# Side chains at the interface of a MotX minibinder

A lone tryptophan marks one end of the binding site on MotX, a protein of the sodium-driven polar flagellar motor in Gammaproteobacteria. From there the surface runs past a histidine to a patch of leucines ringed by charged residues.

The target sequence is: MKLRTIAASLILVLHASLATAKAAELTDVGEPVPIYSESELIKLIEQNKHLERVKADKCQLVEDIVARATRINLPSYEFLYGDMLSWGVCVDRDIELGLYYIESAAHQGLPAALERMGSYYAHGTFVQQDREKAIPYLREAAKMGDLNARIQLAELLLRDYGSPLDYEDAYRWLYNSVTADKRQHKRITLLREGLEQRMPQNIIARAKRKETYW

The starting binder, 74 residues long, is: MTKEELEKWKKETIEKLDKILKEAVKGFLAALKAVDKADFSAETRMELHAKLDESMDDLEMDFLEIKVKINRLK

A model of the two together, with the target as the first chain:
């Protein structure tokens, strides 16, 4: 008797909660589902949480995302839409169109898009692997401070892709990089050491000087 | 071992390592293409890509570490 009374009360509470959620969804402007601000979206992209967030929103913002990517050409939204297309998140998978929008965001100088295109060419993700084509993307992202791009650029240089003219900048960027991640720290240490084996001592010293930081 | 013999040995050994690595990377690329052709969910595809990319990167870093140690030999 008491257990059935408690169960009925729990069911009523759950129905009321569901009814409230559905009513809020059906109201024209009762509780707006806000589109991401530019700064919020960039932060999500840097954390690699942007696709997770679109799914958490139950794909409700897809039309708004597509409009900002395709009609306004905002680079952060082009990157988001391109990533959704490439992986088939909330939209039908379309790798070619996805790469087009990521490339458009990269052309506009979005660091995450530059790093993504560089990484795709370096690893052969969605494209035929082309490590030489990866270099200009990774160099630009690395110059802008992207740590993953700095690591990937140095790896490619040490595999004899790109130009030795980039060794000093690649070394300087790694020397000025900080991470709490032990795996990345080990990689950065090895990459600097590998570059040092290919650089004259006076150039290594020049790369370490504060006044050459840019 | 003479200095000239050591430098020749370093060069030849690094070339052999690079050849092995190149073949292993081809294997990872073939696996990535197989994942892309399979009818997996987006979540599964993303997870398999991340694991394969991480494994390929780790292998390349291990080979780099070996080459750095070889180049230090005197």
């Amino acid at each position: 008797m008491k257990l059935r009374t408690i169960a009925a009360s729990l069911i009523l509470v759950l129905h009321a909660s569901l009814a409230t959620a559905k009513a809020a969804e059906l109201t024209d402007v009762g509780e707006p589902v806000p589109i991401y601000s530019e700064s919020e979206l960039i932060k999500l992209i840097e954390q690699n949480k942007h696709l997770e967030r679109v799914k958490a929103d139950k794909c409700q913002l897809v039309e708004d995302i597509v409009a900002r990517a395709t009609r306004i050409n905002l680079p952060s939204y082009e990157f988001l839409y391109g990533d959704m297309l490439s992986w088939g998140v909330c939209v039908d998978r379309d790798i070619e169109l996805g790469l087009y929008y990521i490339e458009s965001a990269a052309h506009q100088g979005l660091p995450a898009a530059l790093e993504r295109m560089g990484s795709y060419y370096a690893h052969g993700t969605f494209v035929q692997q082309d490590r030489e084509k990866a270099i200009p993307y990774l160099r630009e992202a690395a110059k802008m401070g992207d740590l993953n791009a700095r690591i990937q650029l140095a790896e490619l240089l040490l595999r004899d892709y790109g130009s030795p003219l980039d060794y000093e900048d690649a070394y300087r960027w790694l020397y000025n990089s900080v991470t709490a991640d032990k795996r990345q720290h080990k990689r950065i240490t090895l990459l600097r050491e590998g570059l040092e084996q290919r650089m004259p001592q006076n150039i290594i010293a020049r790369a370490k000087r504060k006044e050459t930081y840019w | 071992m003479t200095k000239e013999e050591l430098e020749k040995w370093k060069k030849e050994t690094i070339e052999k390592l690079d050849k092995i690595l190149k073949e292993a990377v081809k294997g990872f690329l073939a696996a990535l293409k197989a994942v892309d052709k399979a009818d997996f969910s987006a979540e599964t595809r993303m997870e398999l890509h991340a694991k394969l990319d991480e494994s390929m990167d780790d292998l390349e870093m291990d080979f780099l570490e070996i080459k750095v140690k070889i180049n230090r030999l005197k």

All structures and effects here come from a computational model, so they are plausible predictions that no measurement has confirmed. The binder's second helix makes most of the interface, with support from the first. Each mutant is built on the incumbent, the best design so far, and judged against it. Target residues are always labelled as MotX's or the target's.

## The charged flank of helix 2

E54Y leaves predicted affinity about the same. The glutamate only grazes MotX R183, whereas the tyrosine lies against it and hydrogen bonds to it. The added contacts bring no clear benefit, and E54 stays.

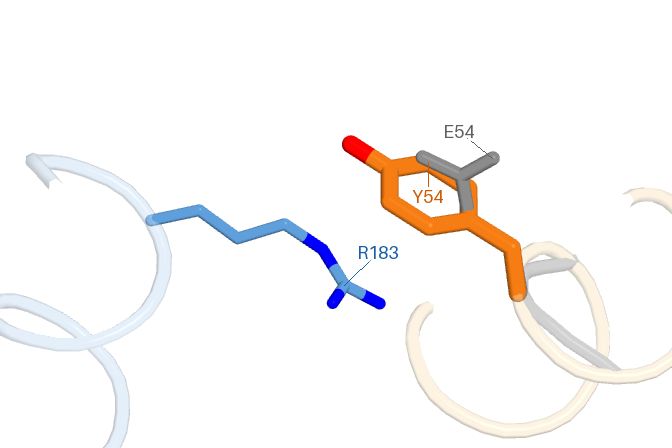
E54Y beside MotX R183, with the old side chain gray, the new one orange and target residues blue. In every panel, a dashed line is a polar contact in that particular model; only those that persist from model to model count as bonds in the text.

R72K, near the end of the helix, also makes no real difference to predicted affinity. Lysine keeps arginine's packing and salt bridge with MotX E193, so either positive side chain seems to serve. The incumbent keeps R72.

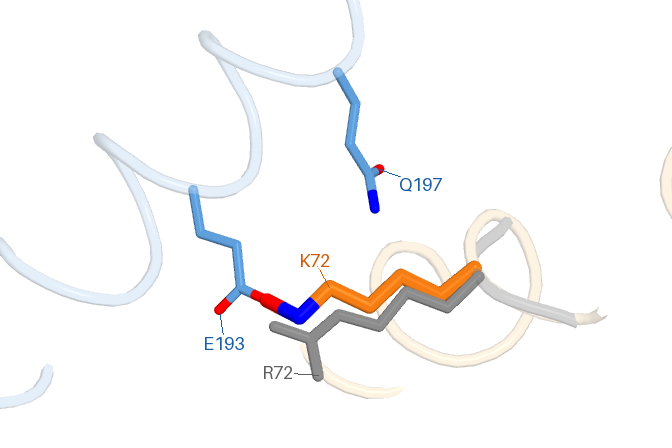
R72K with MotX E193 and Q197.

## Around the target's tryptophan and histidine

With R45V/M46F, early in helix 2, predicted affinity is far lower. Valine removes a positive charge from beside MotX R93 but gives up contact with the target's W87. Phenylalanine still meets that tryptophan but loses MotX L51, and packing also thins farther along, at binder L64 and R72. Lost packing probably outweighs any relief of repulsion, though neither change is isolated.

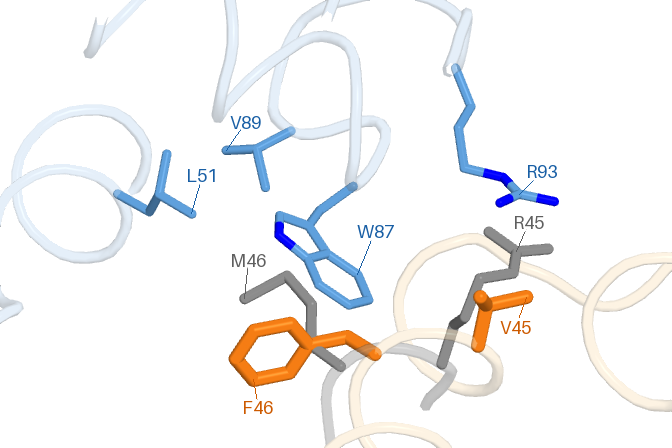
R45V/M46F with MotX L51, W87, V89 and R93.

D53H/N71Q lowers predicted affinity. In mid-helix, H53 stays against MotX H123 and adds a hydrogen bond to the target's T125, but binder D57 loses its hydrogen bond and packing with that target histidine. Near the helix end, Q71 touches MotX Q197 without asparagine's hydrogen bond. Either loss could be responsible.

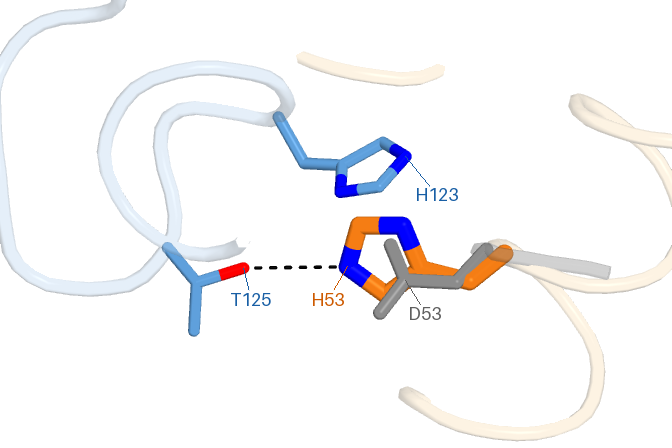
D53H with MotX H123 and T125.

Predicted affinity is also lower for E43P/M46R. Position 43 has no lasting contact with the target in either form, and R46 meets MotX L51 and W87 as methionine does. Binder D58 even gains a salt bridge to MotX R187, so the contacts do not explain the drop.

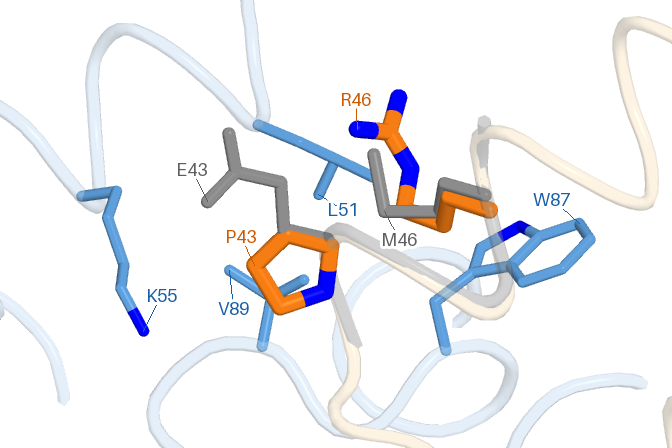
E43P/M46R with MotX L51, K55, W87 and V89.

## Along the nonpolar face of helix 2

M61W has essentially no effect on predicted affinity. Tryptophan keeps methionine's contacts with MotX E155, R187, L190 and L191 and also reaches the target's I151. Binder D57 and D58 gain salt bridges, while D53, M56 and D57 lose interactions with MotX H123. This looks like an even trade, and M61 remains.

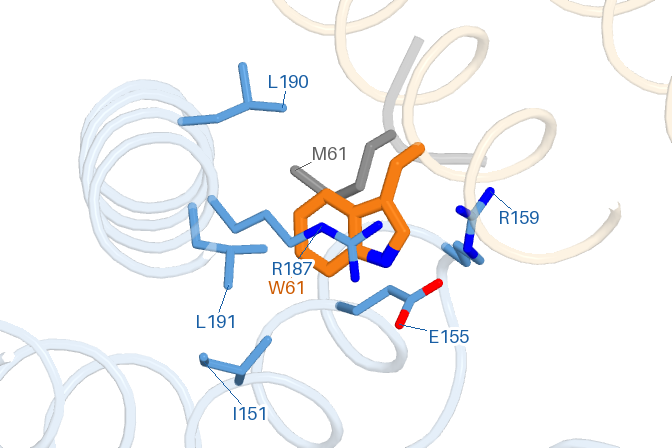
M61W among MotX I151, E155, R159, R187, L190 and L191.

M46W gives lower predicted affinity. Like phenylalanine, the indole touches MotX W87 but not the target's L51, and distant packing by binder V68 and R72 slips. A flexible, uncharged chain may fit here better than a rigid ring or an arginine.

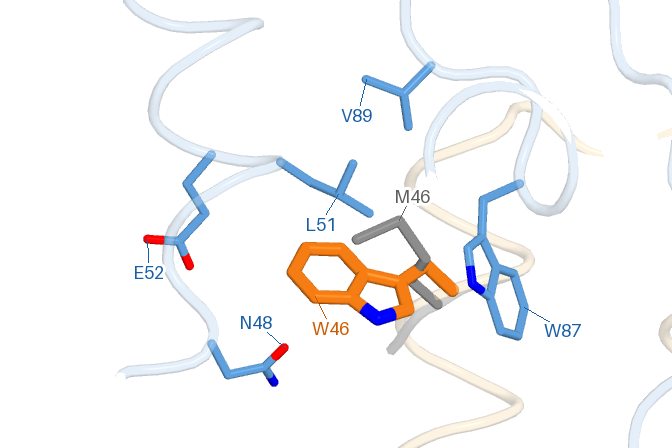
M46W with MotX N48, L51, E52, W87 and V89.

With V68I, predicted affinity is higher, and this mutant becomes the incumbent. Isoleucine retains valine's contacts with MotX E193 and Q197, including the backbone hydrogen bond to the latter, and extends to the target's L190 and G194. Its extra carbon plausibly fills space left by the glycine, enough to offset binder N71's lost hydrogen bond and some lost packing at L64.

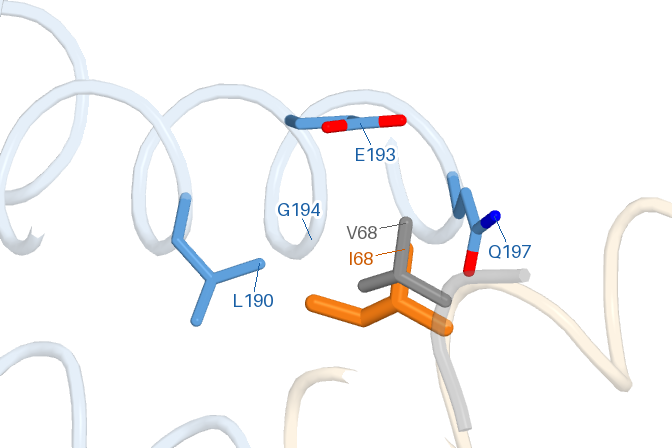
V68I with MotX L190, E193, G194 and Q197.

A42P, at the start of helix 2, leaves predicted affinity where it is. Alanine skims MotX W87, G88 and V89, while proline settles against the glycine, and binder D36 loses contact with MotX F126. Proline is often tolerated in a helix's first turn, but it is not carried forward.

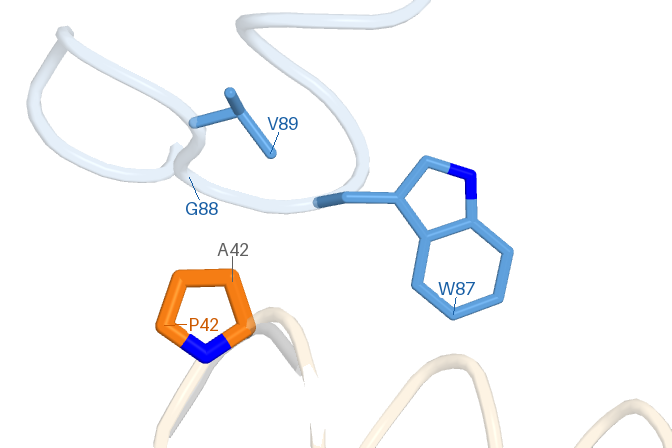
A42P with MotX W87, G88 and V89.

## The central loop and the end of helix 2

L29V/D53N raises predicted affinity, and both changes join the incumbent. On helix 1, the shorter valine draws back from MotX Q129. N53 lies against MotX H123 as aspartate does, and binder N71 regains its hydrogen bond to the target's Q197. Removing a charge from a very acidic stretch of the binder may help, but the credit cannot be divided between the changes.

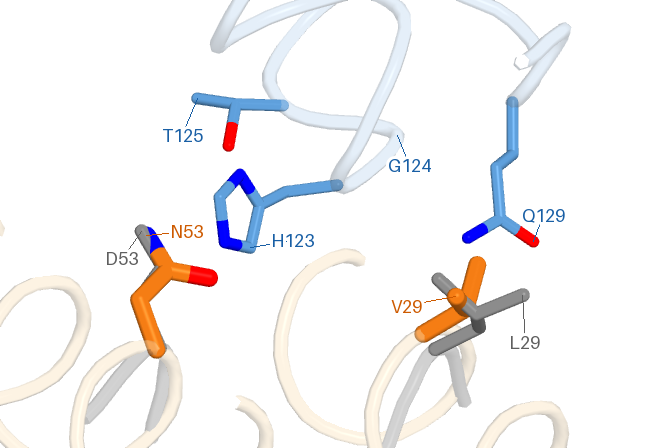
L29V/D53N with MotX H123, G124, T125 and Q129.

For V29L/N71R, predicted affinity is lower. The restored leucine, like the valine, only brushes MotX H123 and Q129. R71 forfeits the hydrogen bond to MotX Q197 and brings a positive charge near the target's R198, which seems the likelier cause.

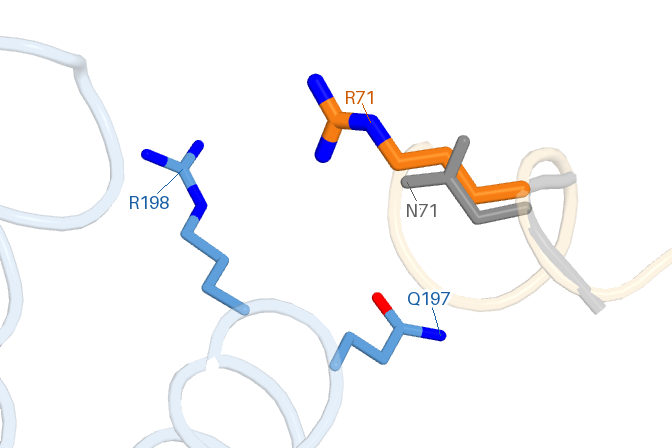
N71R with MotX Q197 and R198.

E65L lowers predicted affinity too. Both side chains rest on MotX L190, so leucine finds no new partner, and binder N71 again loses its hydrogen bond. The position may prefer a polar residue, given that the glutamate pairs with MotX K186 in the starting design.

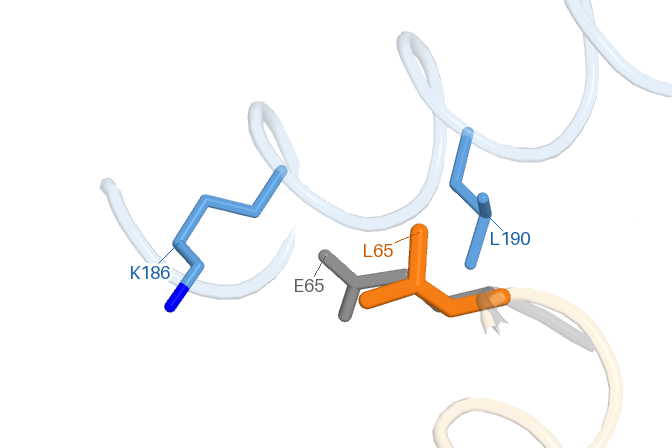
E65L with MotX K186 and L190.

I68Y comes out lower in predicted affinity. Tyrosine holds on to MotX L190 and G194 but loses the target's E193 and Q197, and the hydrogen bonds from positions 68 and 71 to that glutamine disappear. The site appears to have room for a little more than valine, but not for this ring.

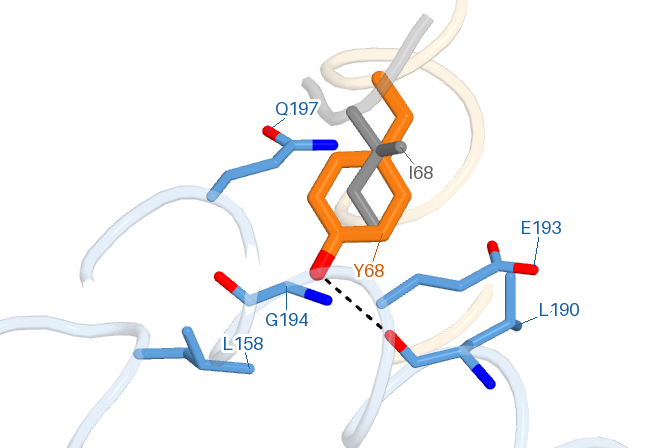
I68Y with MotX L158, L190, E193, G194 and Q197.

## Helix 1 and its neighbours on helix 2

K22N gives higher predicted affinity and is carried forward. The lysine has no stable partner on the target, whereas asparagine hydrogen bonds to MotX R159. Neighbouring binder L21 now leans on that arginine, and D57 gains packing and a salt bridge with MotX R187. Replacing a positive charge with an amide probably lets the target's R159 approach helix 1.

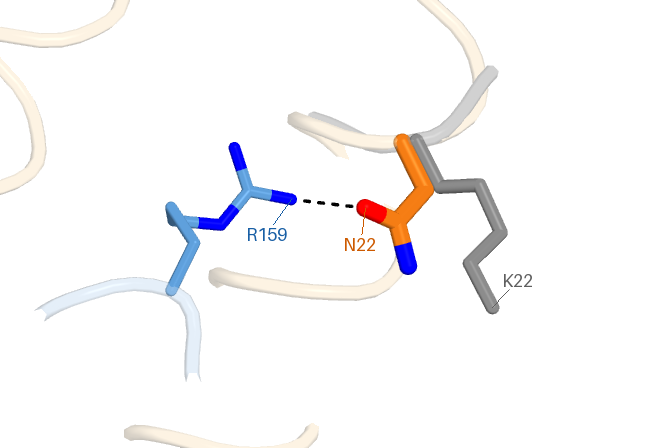
K22N with MotX R159.

Predicted affinity holds steady with K33H. Lysine scarcely reaches MotX Q128, while histidine hydrogen bonds to the backbone of the target's G124 and V127. Such bonds may only replace those the loop would make with water, and K33 is retained.

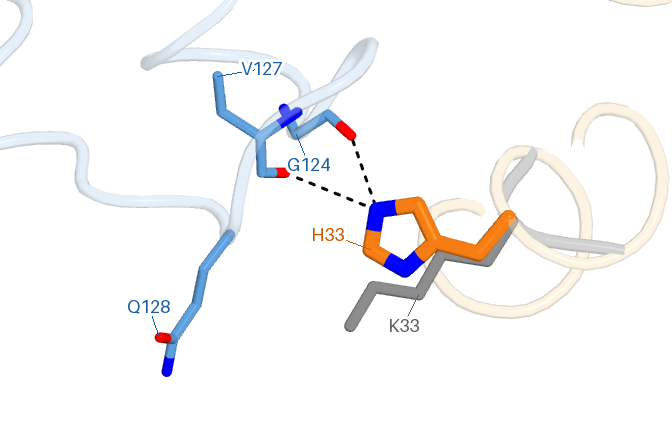
K33H with MotX G124, V127 and Q128.

D36S/E60P sends predicted affinity far lower. On helix 1, serine keeps the backbone hydrogen bond to MotX R93 and contact with the target's F126, but loses the salt bridge to that arginine. P60 touches MotX E155 and gives up salt bridges to the target's R131 and R159. A mid-helix proline is also likely to distort helix 2, so both changes could contribute.

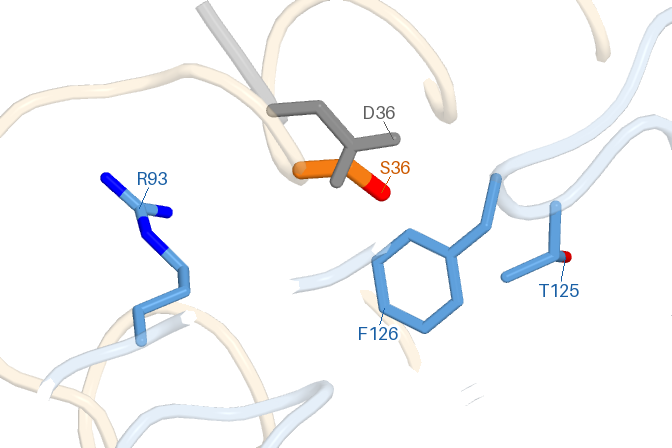
D36S with MotX R93, T125 and F126.

With V29Y/L64E, predicted affinity is again much lower. Tyrosine comes up against MotX H123, and binder N53 loses its contact there. L64 sits among MotX L158, L190 and L191, of which glutamate keeps only the first. Putting a charge into this leucine patch is probably costly, though the tyrosine may share the blame.

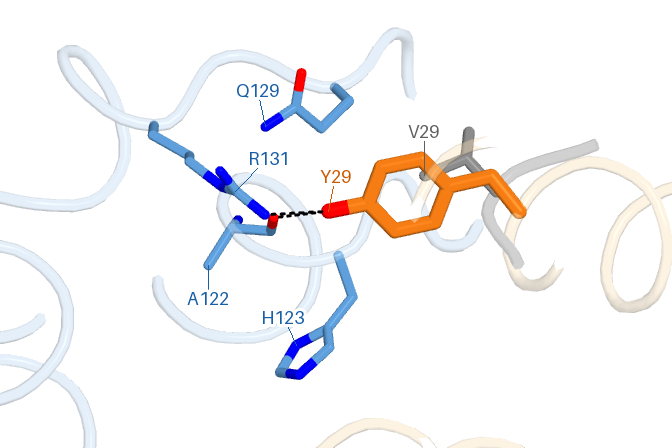
V29Y with MotX A122, H123, Q129 and R131.

H49V/E65Q leaves predicted affinity about level, and neither change is kept. Valine takes over histidine's contact with MotX W87, and glutamine rests on the target's L190 as glutamate does. Set beside E65L, this suggests that polarity matters more than charge at 65, although the paired change could mask a cost.

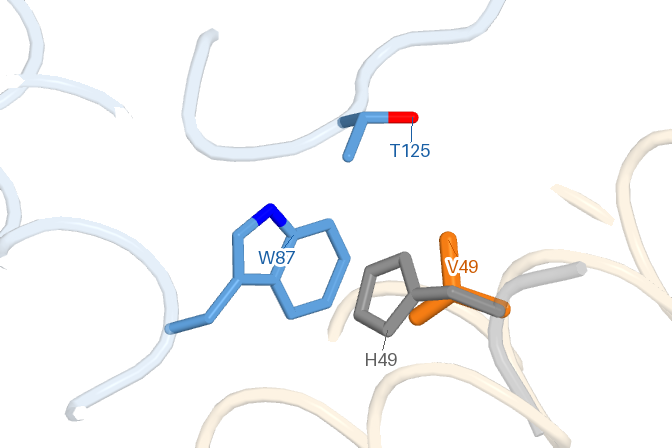
H49V with MotX W87 and T125.

## The whole interface

The best design is K22N/L29V/D53N/V68I. Its predicted affinity is far higher than the starting design's, and its interface is modelled with confidence.

Its sequence is: MTKEELEKWKKETIEKLDKILNEAVKGFVAALKAVDKADFSAETRMELHAKLNESMDDLEMDFLEIKIKINRLK

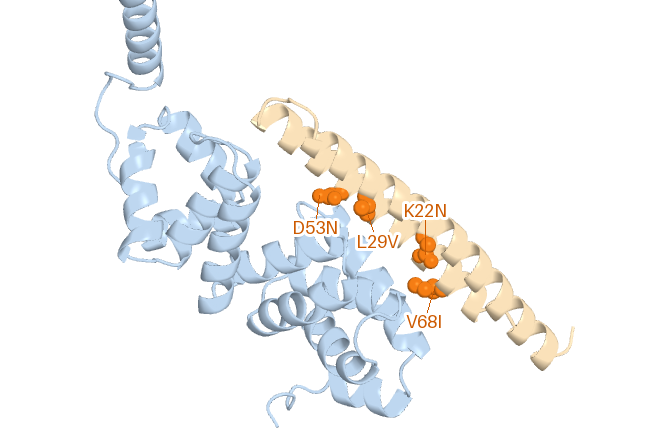
The final complex, with MotX pale blue, the binder pale orange and the side chains that differ from the start as orange spheres.

The predictions favor a binder that lays moderately sized aliphatic side chains along helix 2: methionine at 46 against MotX W87, leucine at 64 in the leucine patch, and isoleucine at 68 over the target's G194. Position 61 accepts methionine or tryptophan. On the evidence of paired changes only, they also favor arginine at 45, a small residue at 29 and asparagine at 53 beside MotX H123.

Around that core, the preferred designs meet the target's arginines with acids and amides: D36 for MotX R93, E60 for MotX R131 and R159, and N22 also for the latter. Toward the end of the helix they keep position 65 polar, asparagine at 71 for MotX Q197, and a positive residue at 72 for MotX E193.

The predictions argue against aromatic rings at 46 and 68 and leucine at 65. Less directly, they also disfavor glutamate at 64, proline at 60 and arginine at 71. Extra hydrogen bonds from positions 33 and 54 bring no clear gain in predicted affinity.